# Reshaping a nanobody's interface with a glutamine amidotransferase

The target was a glutamine amidotransferase from Alphaproteobacteria: MFTLTISDKPIAITNADEEEARELLMSEDFKEDLKYLESEGAPIWDGFATLNVRPATEEEKAEFEGADFDDEEDEDDDEEDGPYIMFLVDVTDPDEADED

The starting nanobody, numbered sequentially along its chain, was: EVQLVESGGGVVQPGGSLRLSCAASGFTIDRAPMYWYRQAAGIERELIASISLIDRTHYVDSVKGRFTISRDNSENTMYLQMNSLRAEDTGLYYCAALRVGSEGRFVLRLYWGQGTLVTVSS

All structures were generated by computer, and the effects on binding were predicted from them rather than measured.

## Side chains of the three CDR loops

The I54Y variant, in CDR2, was predicted to be a far worse binder than the starting design, which remained the template. The binder's I54 had rested against Y36 on a target helix, but with tyrosine there, the nanobody could not be placed reliably. The larger ring may have fitted poorly beside that helix.

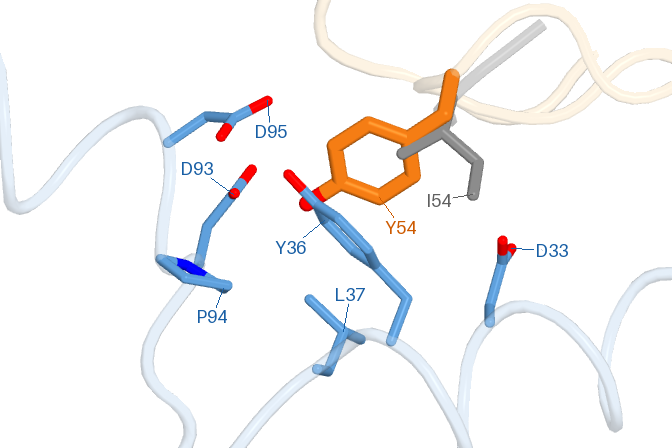
I54Y laid onto the template's pose near target D33, Y36 and L37, with the old side chain gray, the new one orange and target residues blue. The close-ups each come from a single predicted structure, whose polar contacts are dashed; a bond that most other predictions lack is treated as absent in the text.

R31I, in CDR1, was flagged as probably binding far more loosely than the template. Arginine had formed salt bridges with target D93 and E96, which isoleucine cannot make. No dependable complex emerged, so the lost charge pairing was only a plausible cause.

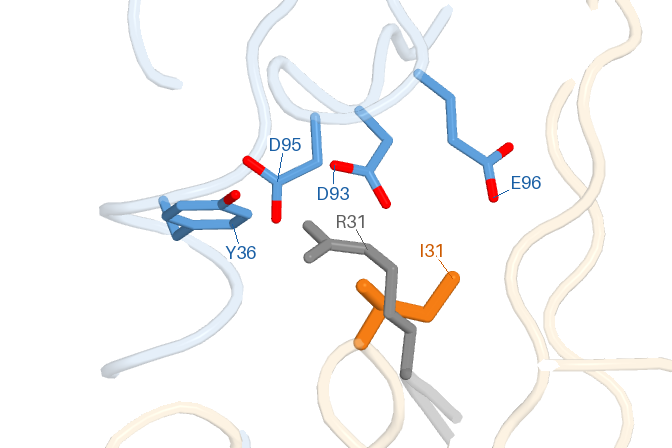
R31I beside target D93, D95 and E96.

E103G, in CDR3, left the binder about as potent at binding as the template in the prediction, and was not kept. Glutamate had sat near the like-charged target D70, whereas glycine made no lasting contact. Elsewhere, binder L108 gained packing against target F87, while binder R109 lost its salt bridge to target D81. These effects may have cancelled.

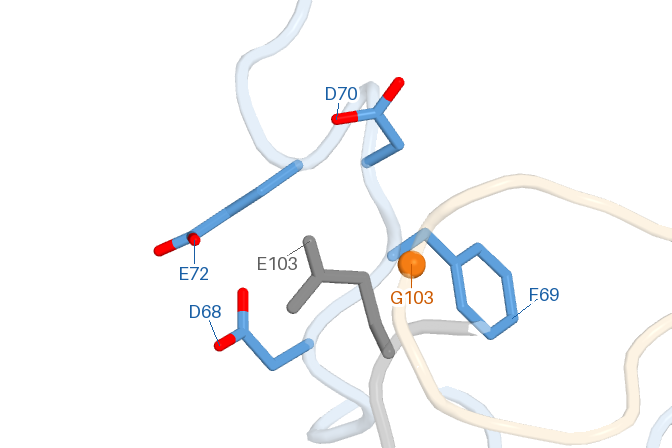
E103G near target D68, F69, D70 and E72.

Our model estimated that L53V with I54A greatly diminished binding. Binder L53 had lain against target D33, Y36 and L37, with I54 also touching that tyrosine. The variant's placement was uncertain, but shortening both side chains plausibly left too little surface to meet the helix.

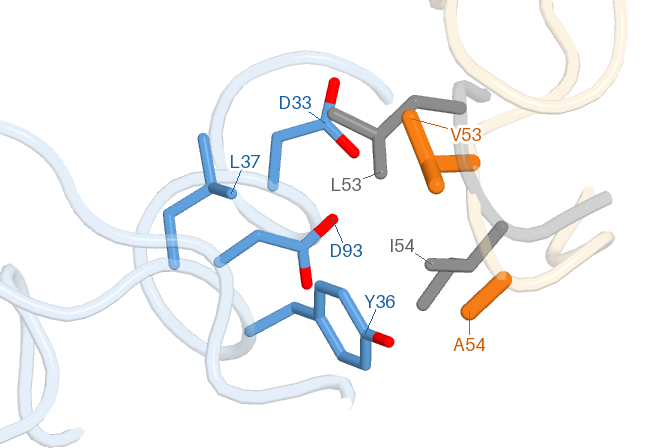
L53V and I54A facing target D33, Y36 and L37.

The predicted affinity conferred by S52T with L108N trailed the template's by a wide margin. Binder S52 had only grazed target D29 and D33, while L108 had shared a backbone hydrogen bond with target I85. Asparagine may have been too polar for that hydrophobic strand, but with two changes and no trustworthy structure, neither could be blamed alone.

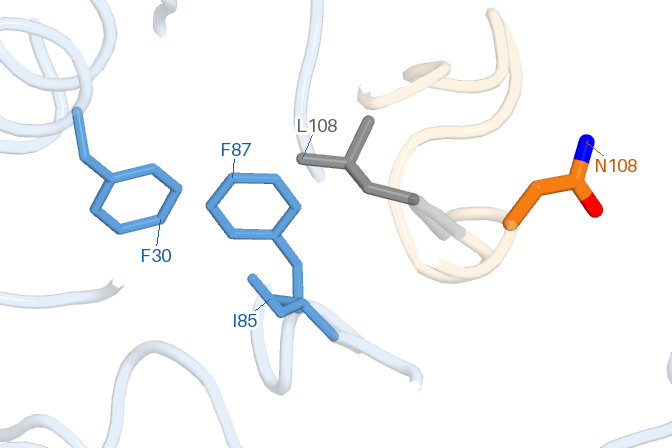
L108N near target F30, I85 and F87.

When R31W and E103L were made together, recognition of the target was expected to deteriorate sharply. No clear binding arrangement was found. The pair removed a negative charge near target D70, but also the arginine that had bridged to target D93 and E96. Since E103G had been neutral and R31I costly, position 31 was the likelier cause.

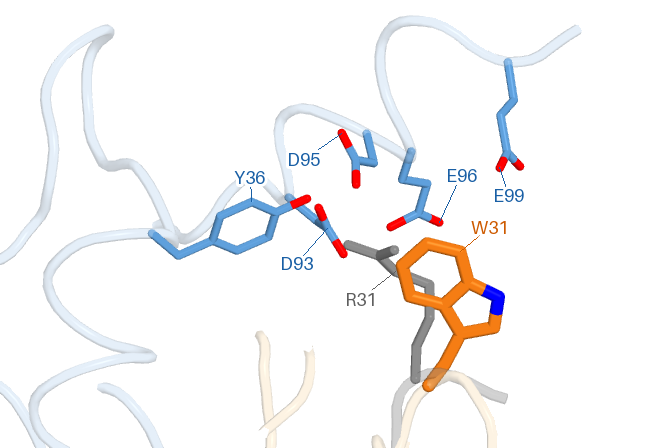
R31W beside target Y36, D93 and E96.

## Along the target's helix and strand

The S50M variant was modelled as a far worse binder than the template. This small CDR2 serine had nestled against target D29 and hydrogen-bonded to it. Methionine lacks the hydroxyl and needs more room, either of which might explain why the variant found no convincing fit.

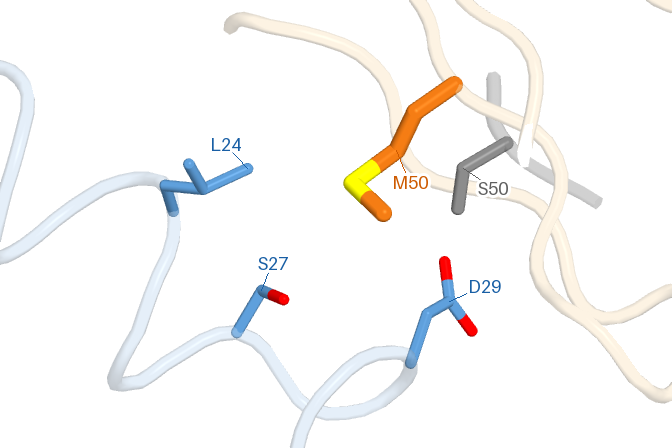
S50M near target L24, S27 and D29.

L108M was flagged as probably binding more tightly than the template. Methionine kept the backbone hydrogen bond to target I85 and added packing against target F87. Its flexible, unbranched side chain presumably reached the aromatic ring more easily than leucine while remaining nonpolar. This variant became the template.

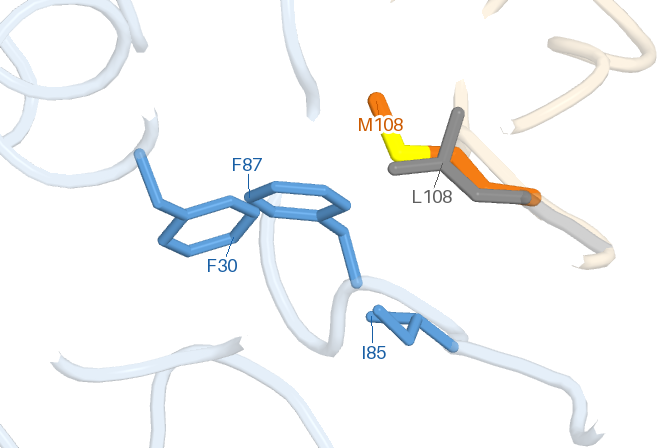
L108M near target F30, I85 and F87.

L53V was predicted to render the binder far less potent at binding than this template. Leucine had touched target D33 and L37, and the shorter valine may have failed to reach them, although its position could not be established. This change alone was therefore damaging, leaving the role of I54A in the earlier pair unknown.

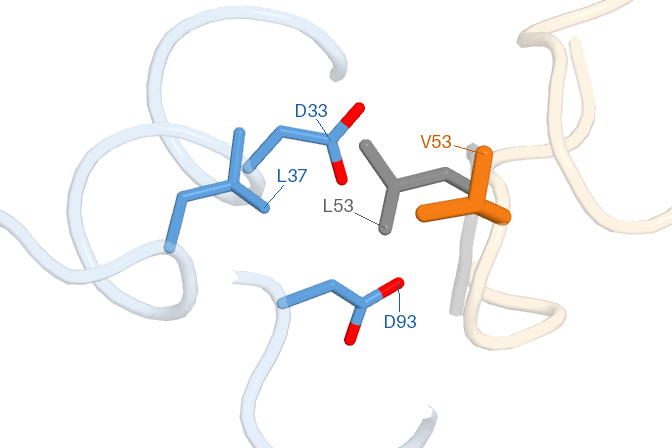
L53V laid onto the template's pose beside target D33, L37 and D93.

Our model estimated that R31Y severely diminished binding. In this template, arginine paired with target D93 and leaned on target D95, while the tyrosine variant gave no reliable complex. Every uncharged replacement at position 31 had accompanied a steep decline, suggesting that this acidic loop favored a positive partner.

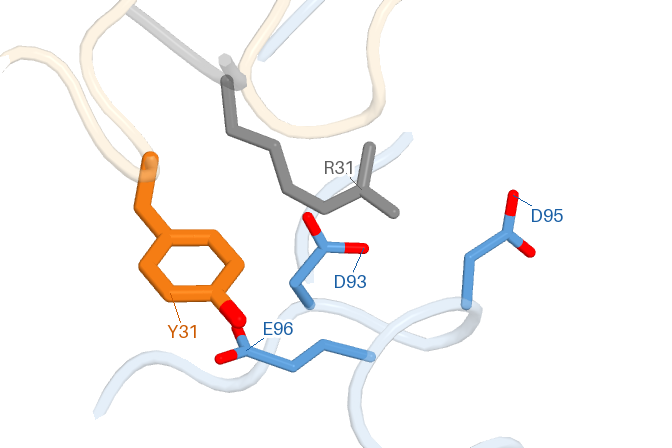
R31Y beside target D93, D95 and E96.

The computed affinity conferred by I54R trailed that of the template. Arginine still lay against target Y36, so the contacts did not explain the loss. It gained no salt bridge to offset the cost of bringing a charge into the interface, and together with I54Y it suggested a preference for a compact aliphatic side chain.

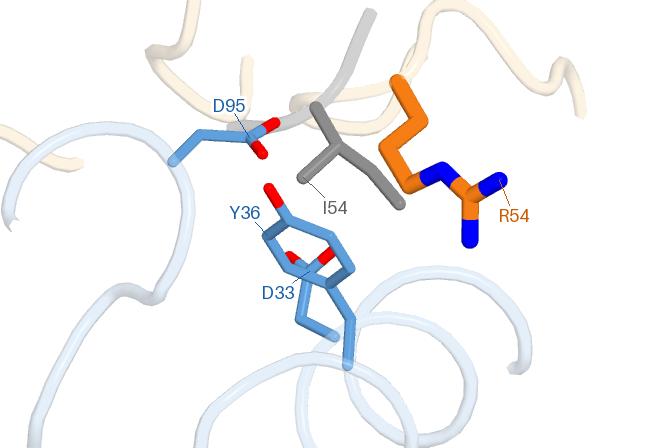
I54R near target D33, Y36 and D95.

With H58N and L110Q, recognition of the target was expected to deteriorate greatly. Binder H58 had covered target E28, D29 and E32, while L110 had met target P83 through both packing and a backbone hydrogen bond. The two amides may have supplied poorer packing surfaces, but the variant's geometry was unresolved and their effects could not be separated.

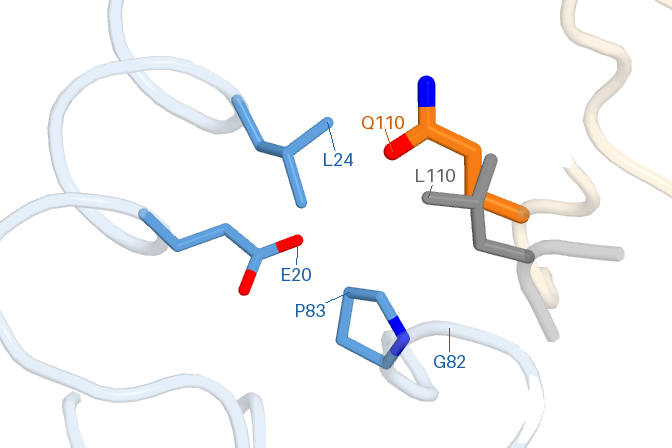
L110Q near target L24, G82 and P83.

The variant combining Y35V and F106W was a worse predicted binder than the template. Binder Y35 had hydrogen-bonded to target D29, which valine's side chain cannot do. Binder F106 had sat against target F87 and V91, with a backbone hydrogen bond to the former, and tryptophan may have crowded that site. Without a credible structure, either explanation remained open.

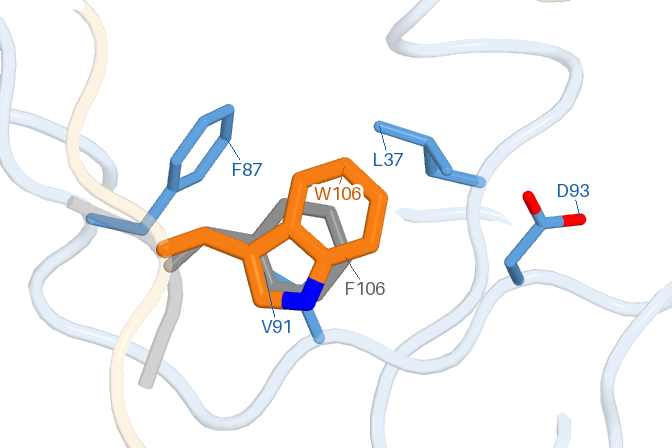
F106W among target L37, F87 and V91.

## Acidic residues and their hydrophobic neighbors

H58R was flagged as probably binding more loosely than the template. Arginine kept histidine's packing against target E28 and E32 and added a salt bridge to the latter, but lost contact with target D29. The new charge pair may have been worth less than the close fit of the histidine ring.

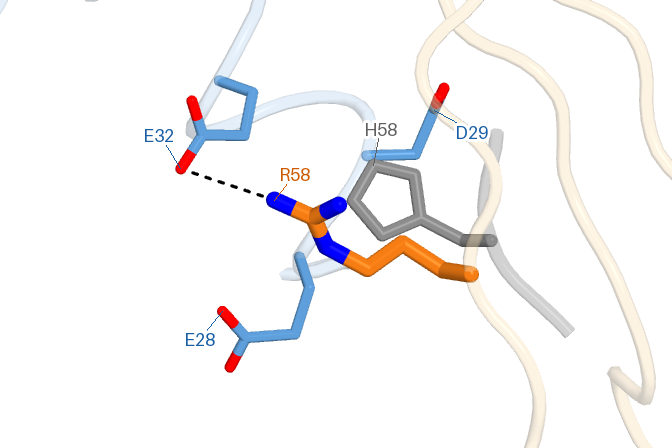
H58R facing target E28, D29 and E32.

R105K was predicted to leave the binder roughly as potent at binding as the template, and was not carried forward. Lysine preserved both the salt bridge to target E63 and the packing against target M86, while binder E103 came into contact with target D70. Either long, positive side chain apparently served here.

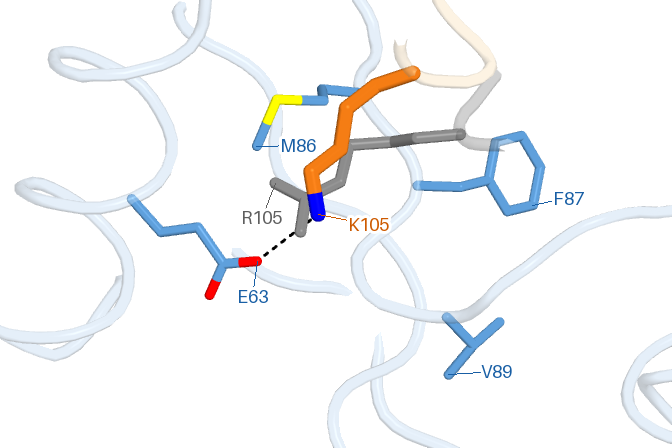
R105K beside target E63 and M86.

Our model estimated that P33I with F106Y boosted binding, and both entered the template. Binder P33 had scarcely reached target D33, whereas isoleucine pressed against target D29, F30 and D33. Binder Y106 retained phenylalanine's contacts with target F87 and V91 and extended to target L37. Elsewhere, binder L98 gained contact with target F30, and binder R31 stopped touching target D95. Fuller packing plausibly drove the gain, though neither change was tested alone.

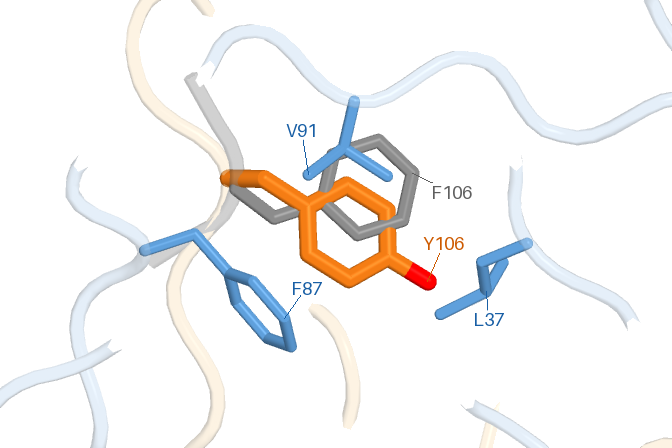
F106Y among target L37, F87 and V91.

The predicted affinity conferred by R56F exceeded that of the template, and the change was kept. Arginine's salt bridge to target E32 gave way to a ring lying across target E28, D29 and E32. Hydrogen bonds also appeared from binder Y37 to target E23 and from binder S52 to target D33. Acidic side chains offer carbon surfaces as well as charges, and covering these may have outweighed an exposed ion pair.

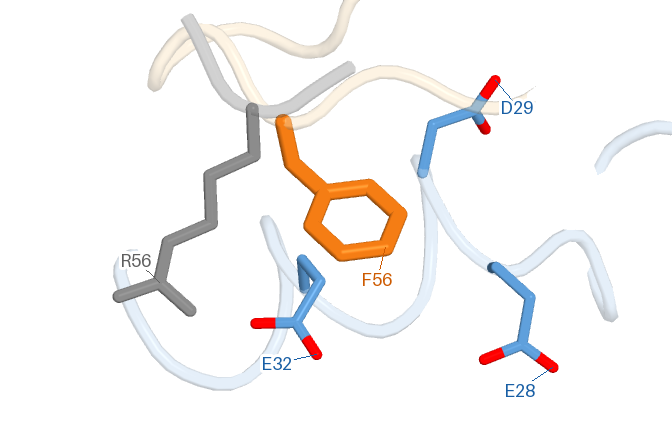
R56F facing target E28, D29 and E32.

With T57L, recognition of the target was expected to continue essentially unaltered, and the template stayed as it was. Neither threonine nor leucine made a persistent target contact, which probably explained the indifference. The hydrogen bond from binder Y37 to target E23 disappeared, suggesting that it contributed little.

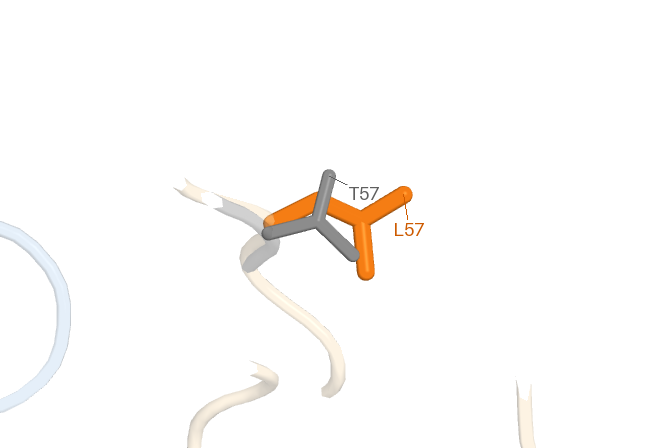
T57L, with no target residue close enough to be drawn.

## The whole interface

The best design carried P33I, R56F, F106Y and L108M. It was predicted to bind far better than the starting nanobody, and its interface was modelled with moderate confidence.

Its sequence was: EVQLVESGGGVVQPGGSLRLSCAASGFTIDRAIMYWYRQAAGIERELIASISLIDFTHYVDSVKGRFTISRDNSENTMYLQMNSLRAEDTGLYYCAALRVGSEGRYVMRLYWGQGTLVTVSS

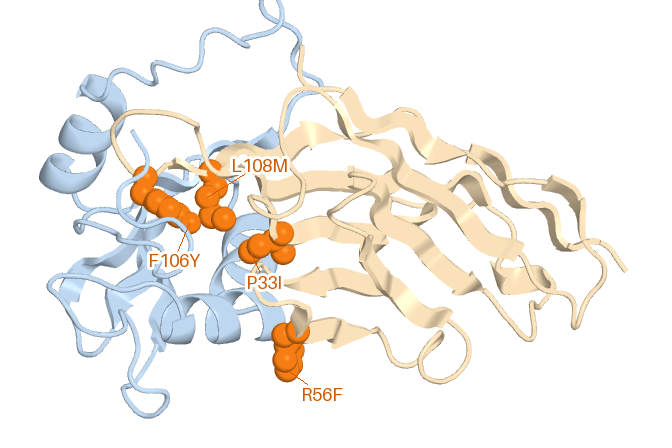
The final complex, with the target pale blue, the binder pale orange and the side chains changed by P33I, R56F, F106Y and L108M as orange spheres.

The predictions favored a CDR3 whose backbone at positions 106, 108 and 110 paired with the target strand at F87, I85 and P83. Around that pairing, they preferred flexible, nonpolar methionine at 108 and accepted arginine or lysine at 105 opposite target E63. Tyrosine at 106 was favored together with isoleucine at CDR1 position 33.

Against the target helix, they favored close packing from CDR2: a small hydrogen-bonding serine at 50, leucine at 53, isoleucine at 54, and rings at 56 and 58. They also favored keeping binder R31, although its salt bridges were not among the final model's steady contacts.

The predictions argued against methionine at 50, shortening 53, enlarging 54 and, less certainly because those changes came in pairs, placing polar amides at 108 or 110. Despite the target's many acidic residues, adding arginine at 54 or 58 lowered predicted binding, so along this helix fit appeared to matter more than extra positive charge.